A protein surface made of an exposed strand edge and the loops beside it poses two chemical problems at once. Its backbone offers hydrogen bonds only to a partner in the right register, while its mixture of greasy and charged side chains calls for burying the former without stranding the latter. The target here, a DUF4362 domain-containing protein from Planomicrobium sp. CPCC 101079, presents such a surface to a 93-residue minibinder. All structures and effects on binding are computed rather than measured, and may be mistaken.

Target sequence: MLDRHGELTNEERFTAFLKNVTLEKKDRINIISFTTEGDPIGNELIFDGSMIKLVVDSTKDQFGSGKVTEIMCKTIKEAESAEQIDYVLEGCNEGDGDIIVLAKWK

Starting binder: MKLREGRLRFRVGGLSIEIEVLRNALRLRVNDFVFEIPIIDRSKVSIRARAIDNELRIQLGSDGFIIQLYIKASSKEAEAAYEKVRKFIEALQ

Predicted structure:
Amino acid sequence: MLDRHGELTNEERFTAFLKNVTLEKKDRINIISFTTEGDPIGNELIFDGSMIKLVVDSTKDQFGSGKVTEIMCKTIKEAESAEQIDYVLEGCNEGDGDIIVLAKWK
Amino acid sequence: MKLREGRLRFRVGGLSIEIEVLRNALRLRVNDFVFEIPIIDRSKVSIRARAIDNELRIQLGSDGFIIQLYIKASSKEAEAAYEKVRKFIEALQ
Repeated sequence: MLDRHGELTNEERFTAFLKNVTLEKKDRINIISFTTEGDPIGNELIFDGSMIKLVVDSTKDQFGSGKVTEIMCKTIKEAESAEQIDYVLEGCNEGDGDIIVLAKWK
Repeated sequence: MKLREGRLRFRVGGLSIEIEVLRNALRLRVNDFVFEIPIIDRSKVSIRARAIDNELRIQLGSDGFIIQLYIKASSKEAEAAYEKVRKFIEALQ
């Protein structure tokens, strides 16, 4: 089914993941991004019923650390603006702030 | 909903892109990297794209996987590629 932007849009799996976090139901989802050079970065979100683990796989990024990094975060929130909704991990045990894992463009 | 099979190949921003919708998988190639996402429920496949300023944005999704591409390109190049993706999505319906 096409929306107003000519997109193929169905029930988003990410919305189901967010619902399961609210319901304290275990779930996991994989988000794959690419650098400007076309190298893949893997981001797996694993909700264990209490905490969200982010597994960042940069082993194929020739400009990155080449490591798999695990970060534990307390929750995930939506941050809405006029142009998009950002999905943000909060309360993470590493780094200096919140982590945006996905954007849904309006 | 019935989702047809199809394949789209194009270049944008110095990257070679191929999107393929198969019977039981969604496949993406970016240069030499190939990712294959299972399709268990064809009604849950999503393909979204935008051309904004000097950037082409593509999201593909199914069954526990999301792939997001942000590709820098001239506004003209990004819009041309966006139109190819939009037409591809229409052909899948």

In the starting model, binder residues 64 to 68 pair with the target strand at Asn30 and Ile32, and binder Ile47 pairs with the target loop at Leu8. Binder Arg48, Arg50, Arg57, Gln59 and Tyr70 gather around target Trp105, while a hydrophobic patch covers target Phe34 and Pro40. Every edit is made in the binder, and each mutant is compared with the reference, the best design so far, initially the starting one.

Arg57→His is predicted to be harmful. Either side chain packs against target Trp105 from this strand position, but in the mutant binder Tyr70 loses its hydrogen bond to that tryptophan. A few new contacts elsewhere apparently do not compensate.

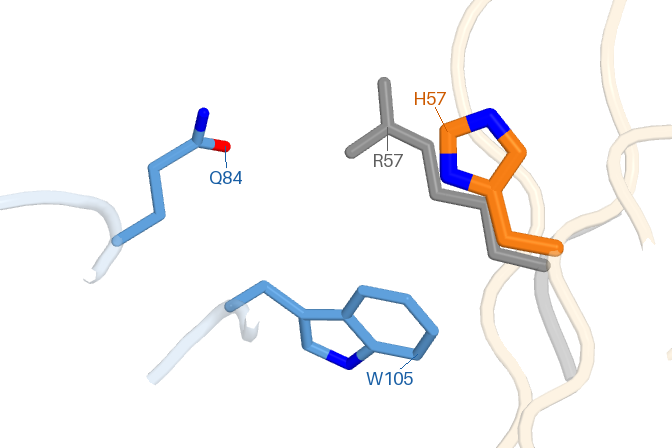
Arg57→His near target Gln84 and Trp105, with the old side chain gray, the new one orange and target residues blue. Each close-up shows one of several predicted models, with close polar atoms joined by dashes; the text counts only contacts that most of the models share.

With Arg50→Asp/Ile67→Val, computed binding goes down. Binder Arg50 forms a salt bridge with target Glu7, packs on His5 and Trp105, and hydrogen-bonds to the Lys106 backbone; aspartate keeps only the Trp105 contact. Binder Val67 still meets target Ile32 and Phe34. Charge reversal near a glutamate is the likelier cause, though the edits are not tested separately.

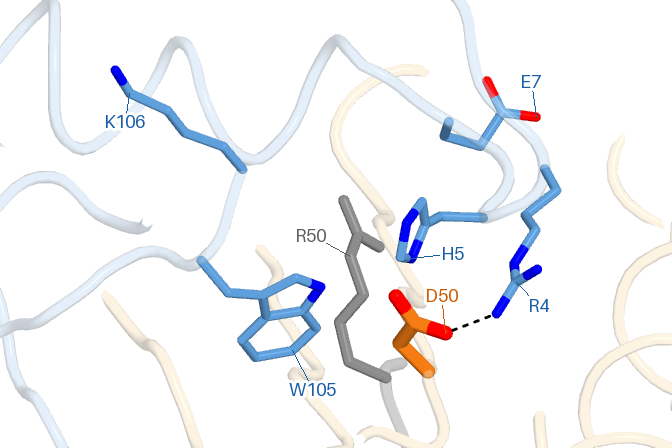
Arg50→Asp with target Arg4, His5, Glu7, Trp105 and Lys106.

Gln59→Tyr underperforms in silico. The glutamine, on a binder strand, both packs on target Trp105 and hydrogen-bonds to the Ala103 backbone. Tyrosine retains only the packing, and binder Gln68 loses its bond to target Ser33, suggesting that a ring fits this polar niche less well than a flexible amide.

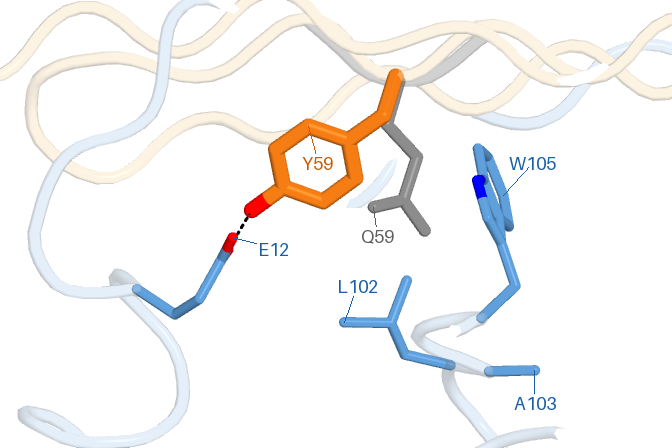
Gln59→Tyr with target Glu12, Leu102, Ala103 and Trp105.

Phe65→Asn is expected to enhance affinity, and the mutant becomes the reference. On the binder's pairing strand, the phenylalanine lies against target Asn30, which the asparagine only grazes. No new contact explains the gain, although a small amide may suit this polar neighbor better than a hydrophobic ring does.

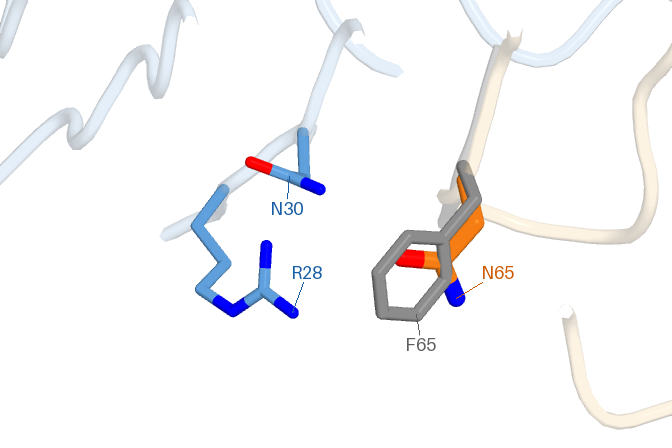
Phe65→Asn beside target Arg28 and Asn30.

Ala49→Leu/Ile66→Ala ranks far lower, and no reliable complex is predicted. In the reference, binder Ala49 makes a backbone hydrogen bond with target Glu7, and binder Ile66 sits against target Phe14, Ile31 and Leu102 while its backbone pairs with Asn30 and Ile32. Crowding at the first position or lost hydrophobic contact at the second could be responsible.

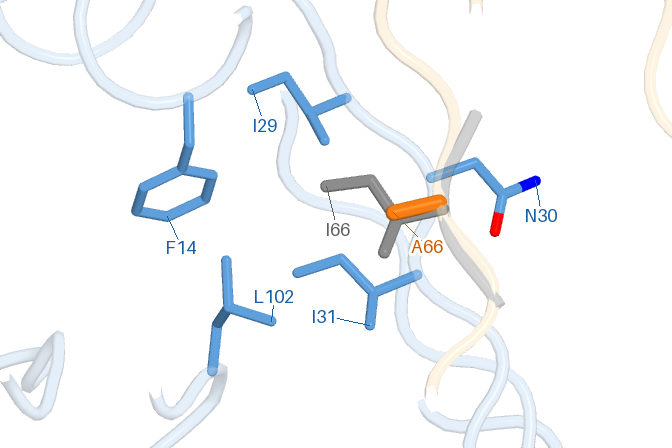
Ile66→Ala among target Phe14, Ile29, Asn30, Ile31 and Leu102.

Phe33→His/Gly64→Asp outperforms the reference in silico and replaces it. Binder His33 keeps the phenylalanine's contact with target Pro40, gives up Lys60 and adds a hydrogen bond to Asp39. In the loop before the pairing strand, binder Asp64 preserves the backbone bond to target Asn30 and adds a salt bridge to Arg13. Binder Asn65 and Arg57 also gain hydrogen bonds, to target Asn30 and Gln84 respectively. Both edits supply a partner for a target charge, so neither can be credited alone.

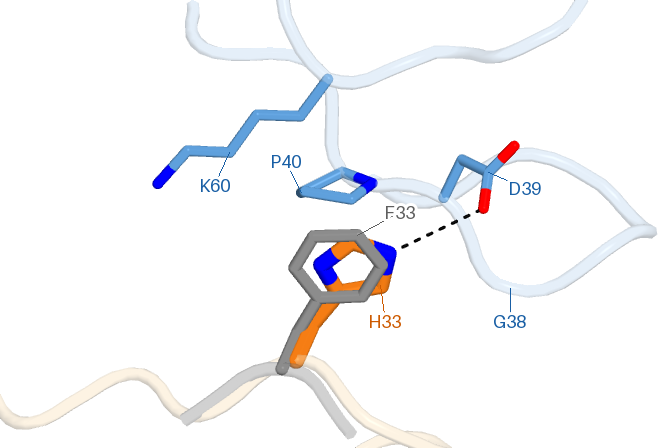
Phe33→His with target Gly38, Asp39, Pro40 and Lys60.

Ile52→Arg is expected to reduce affinity. From a strand position with no lasting target contact, the arginine reaches target Asp3, Trp105 and the Lys106 backbone. However, binder Arg50 loses its salt bridge to target Glu7, and binder Gln59 lets go of target Ala103 and Trp105. The newcomer seems to disturb an already well-occupied region.

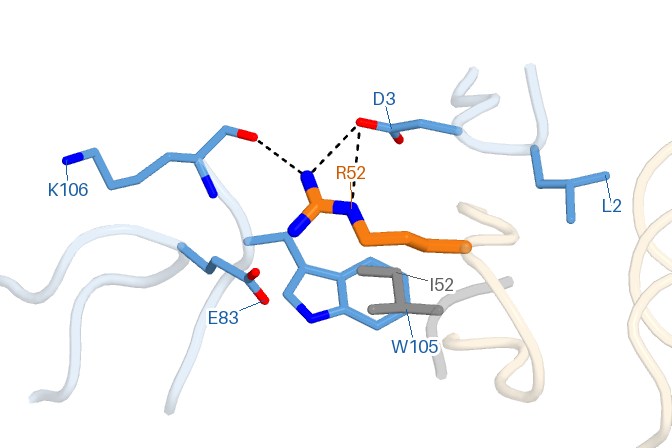
Ile52→Arg with target Leu2, Asp3, Glu83, Trp105 and Lys106.

Computed binding goes down for Arg48→Gln/Tyr70→Ser. Binder Gln48 still lies against target Glu7 and Thr9 and finds a hydrogen bond to Glu11, but lacks the arginine's salt bridge to Glu7 and its hold on Trp105. Binder Ser70 is too short to replace the tyrosine's hydrogen bond to that tryptophan. Either loss may contribute.

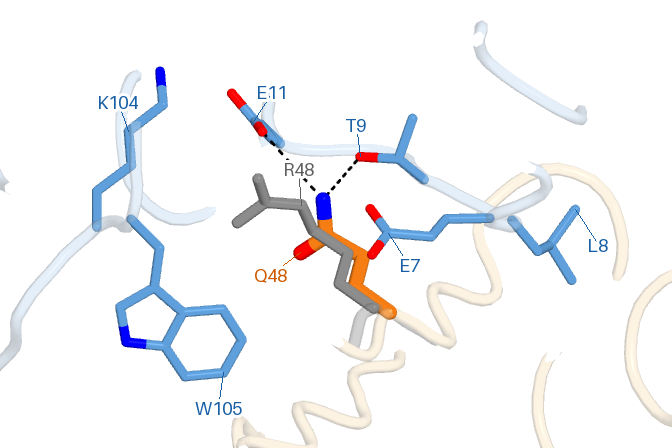
Arg48→Gln with target Glu7, Leu8, Thr9, Glu11, Lys104 and Trp105.

Asp64→Pro is predicted to be very harmful. The backbone bond to target Asn30 survives, and binder Asp63 takes over the salt bridge to target Arg13, so a missing charge pair is an inadequate explanation. Farther away, binder Ile47 loses both its backbone pairing and its packing with target Leu8. Proline's rigidity may alter how the whole binder sits.

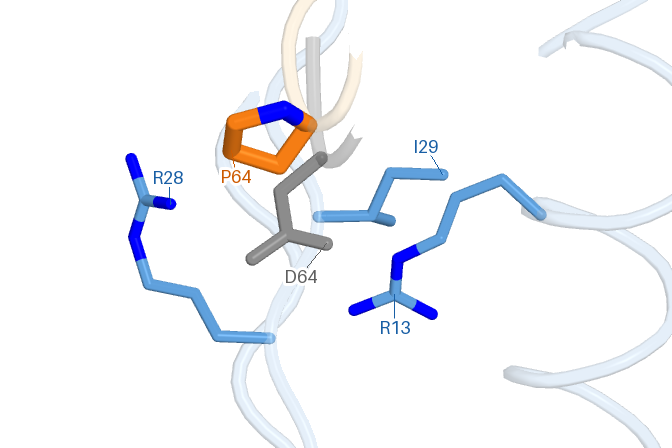
Asp64→Pro near target Arg13, Arg28 and Ile29.

Asp53→Asn is predicted to be harmless, with no gain either, and is not kept. Neither side chain makes lasting contact with the target from this binder loop, so the charge probably matters little.

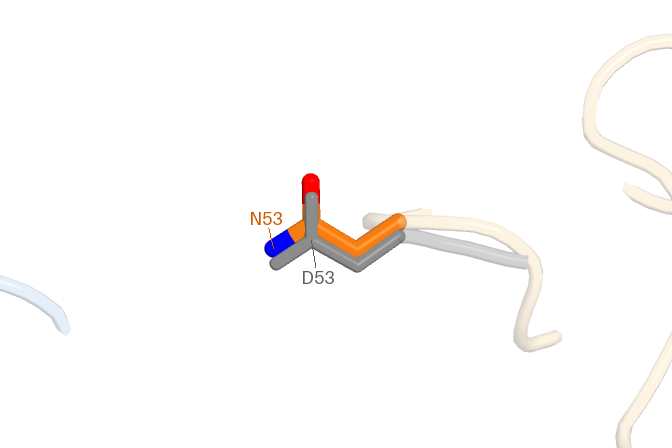
Asp53→Asn, with no target residue close enough to be drawn.

Lys44→His ranks about level with the reference, which stays. Both residues rest against target Asn10, although the histidine mutant lacks a backbone hydrogen bond to it. This binder loop position appears tolerant.

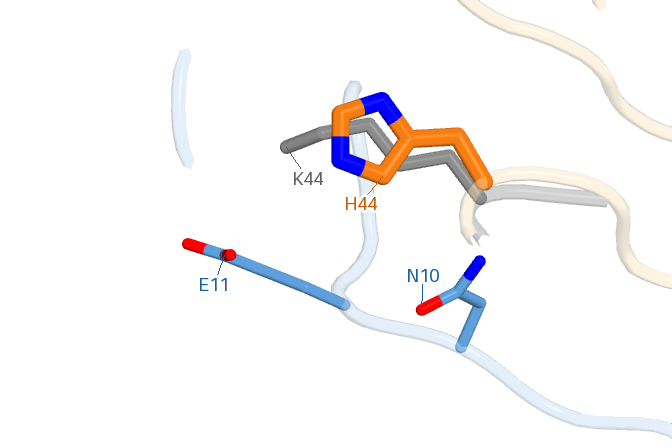
Lys44→His beside target Asn10 and Glu11.

For Ile89→Tyr, computed binding goes down sharply. The isoleucine, on the binder's helix, packs against target Glu7 and Leu8, whereas tyrosine finds no stable contact. Binder Ile47 also releases target Leu8, and the salt bridge from binder Arg50 to target Glu7 disappears. The larger ring plausibly prevents the target loop from settling against the binder.

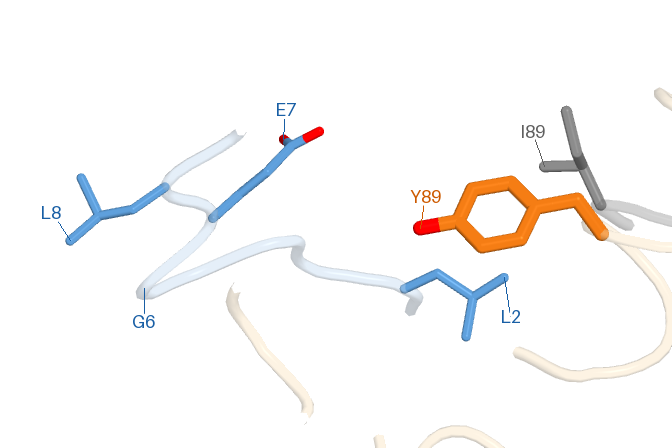
Ile89→Tyr with target Leu2, Gly6, Glu7 and Leu8.

His33→Arg/Ile66→Ser underperforms severely in silico, leaving no trustworthy model of the complex. The edits replace a histidine that engages target Asp39 and Pro40 and an isoleucine that covers target Phe14 and Leu102. Both mutants that shrink binder Ile66 thus lose a dependable binding mode, which points to a need for hydrophobic bulk, though each carries another edit.

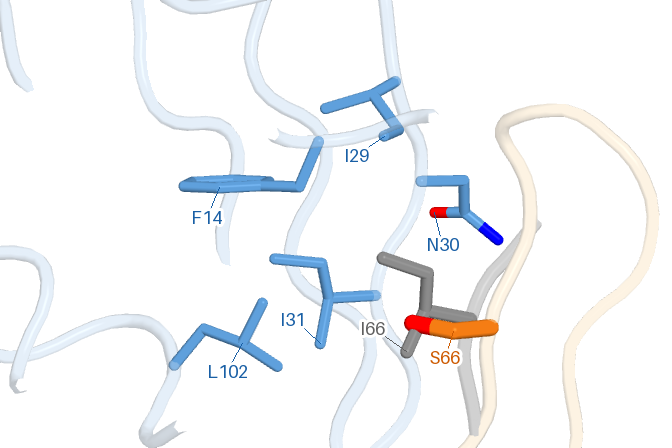
Ile66→Ser, laid onto the earlier design's pose, with target Phe14, Ile29, Asn30, Ile31 and Leu102.

Arg57→Lys ranks lower. Lysine retains the positive charge, the hydrogen bond to target Gln84 and the packing on Trp105, but binder Arg50 loses its salt bridge to target Glu7. As with histidine, the direct contacts do not explain the decline; arginine may help organize its neighbors.

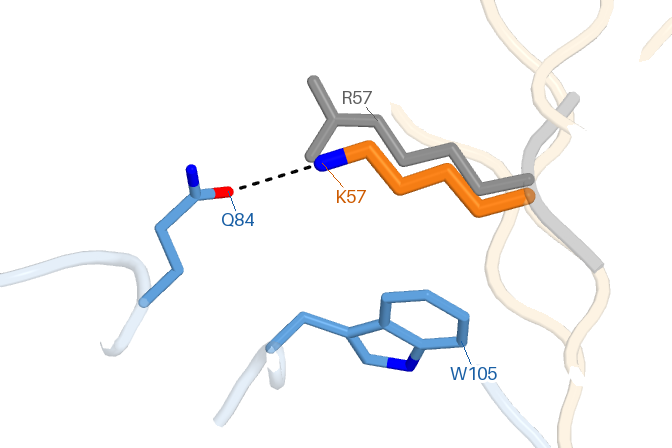
Arg57→Lys near target Gln84 and Trp105.

Ala49→Lys is expected to reduce affinity greatly. The binder shifts on the target, the backbone hydrogen bond to target Glu7 is lost, and the lysine merely brushes Trp105. Binder Ile47 comes away from target Leu8, as does binder Leu15 from target Gly38. Together with the earlier leucine mutant, this suggests that the strand position accommodates only a small side chain.

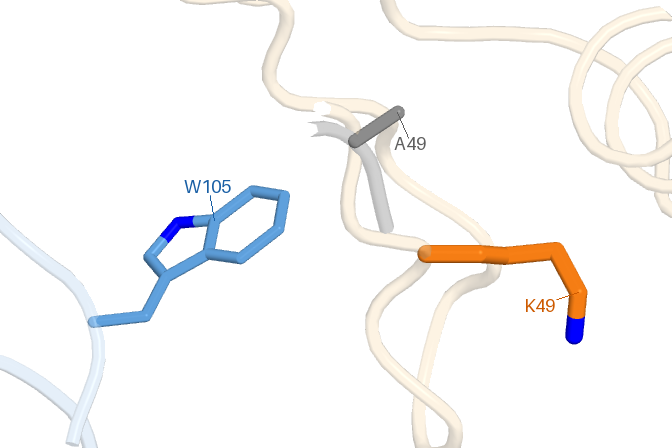
Ala49→Lys near target Trp105, with the old binder laid onto the new pose.

Gln59→Asn is predicted to be harmful. One methylene shorter, the amide still touches target Trp105 but no longer bonds to the Ala103 backbone, and binder Arg50 parts from target Glu7. Tyrosine forfeits the same backbone bond, so glutamine's combination of reach and polarity seems to matter.

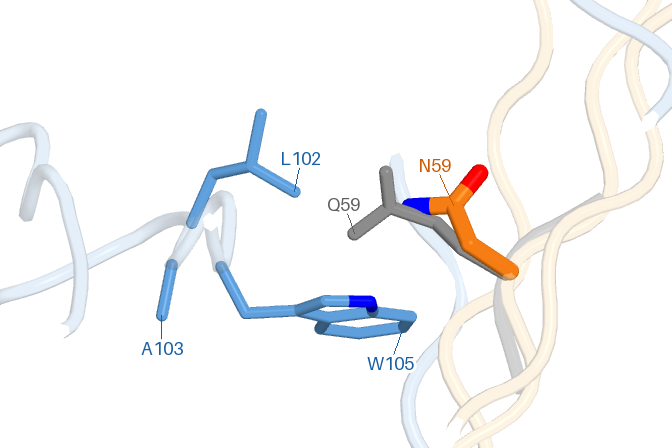
Gln59→Asn with target Leu102, Ala103 and Trp105.

Leu3→Phe underperforms in silico. The leucine, in a loop near the binder's N-terminus, makes only glancing contact with target Leu8, and phenylalanine makes none that persists. Binder Ile89 also loses target Leu8, and binder Asn65 its bond to target Asn30. The added bulk may disturb the packing around that target leucine.

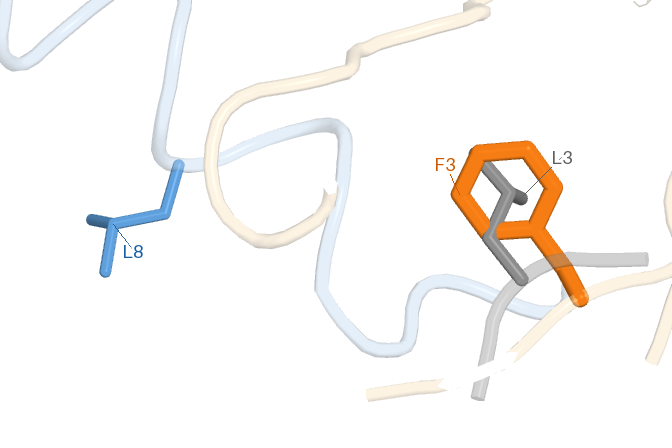
Leu3→Phe near target Leu8.

Ile47→Leu leaves computed binding essentially unchanged and is not carried forward. Leucine preserves both the backbone pairing and the packing with target Leu8, although binder Asn65 loses its hydrogen bond to target Asn30. Either aliphatic isomer appears to serve.

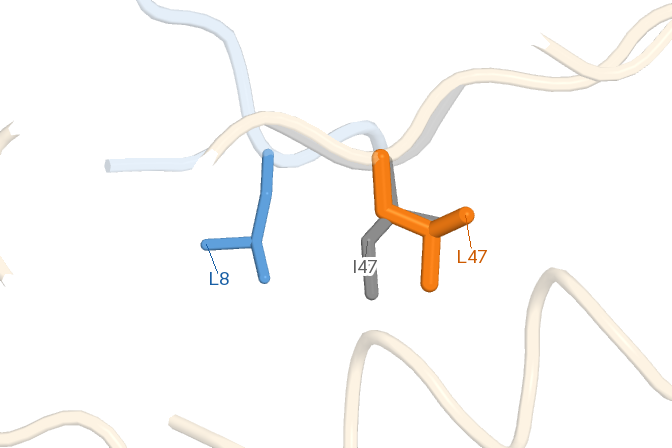
Ile47→Leu beside target Leu8.

Phe35→Ile is predicted to be helpful, and the mutant becomes the reference. The phenylalanine packs on target Ile32, Phe34 and Pro40; isoleucine keeps Ile32 and Pro40 only, and binder Gln68 loses its hydrogen bond to target Ser33. The contacts do not account for the improvement, though a compact, β-branched residue may suit this binder strand better.

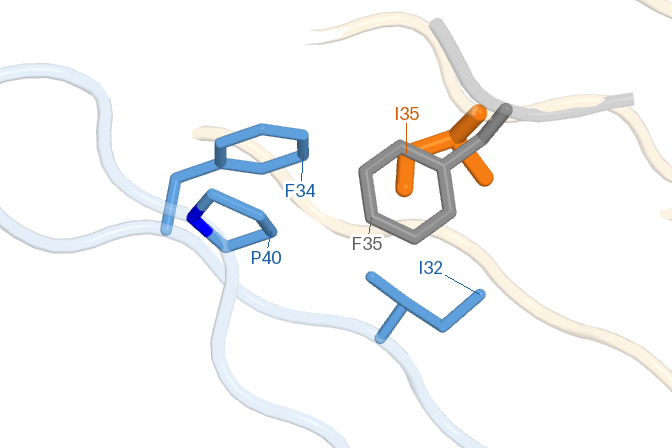
Phe35→Ile with target Ile32, Phe34 and Pro40.

The best design overall therefore carries Phe33→His/Phe35→Ile/Gly64→Asp/Phe65→Asn. It ranks far higher than the start in silico, and its interface is predicted with confidence.

Final binder: MKLREGRLRFRVGGLSIEIEVLRNALRLRVNDHVIEIPIIDRSKVSIRARAIDNELRIQLGSDDNIIQLYIKASSKEAEAAYEKVRKFIEALQ

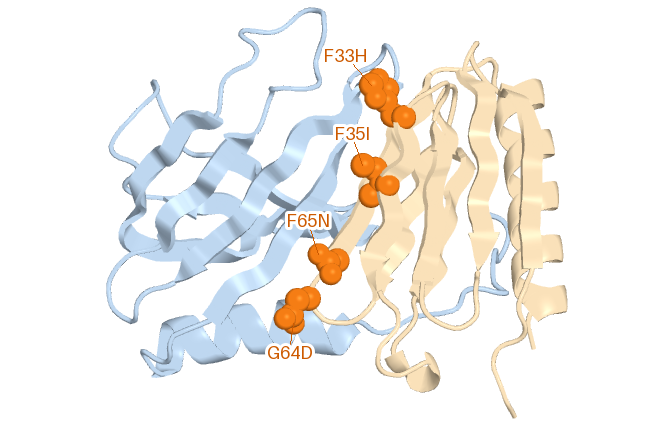
The final complex, with the target pale blue, the binder pale orange and side chains that differ from the start as orange spheres.

The predictions favor a binder that holds two stretches of target backbone together. One is the strand at target Asn30 and Ile32, paired with binder residues 64 to 68, where Ile66 appears to supply needed bulk against target Phe14 and Leu102. The other is the loop at target Leu8, held by isoleucine or leucine at binder position 47 and by Ile89, with a small residue at 49. Every strongly disfavored mutant that still yields a usable model loses the grip of position 47 on this loop.

Around target Glu7 and Trp105, the models prefer arginine at binder position 57 and glutamine at 59, and probably Arg48, Arg50 and Tyr70, which are tested only in paired edits. Over target Ile32, Phe34 and Pro40 they retain hydrophobic cover, with isoleucine preferred to phenylalanine at binder position 35. Beside polar target residues they favor polar partners: binder Asn65 by target Asn30 and, as a pair, binder His33 and Asp64 by target Asp39 and Arg13. The changes they advise against are proline at binder position 64, larger side chains at 3, 49 and 89, probably smaller ones at 66, and an extra arginine at 52, whose new contacts come at the expense of existing ones.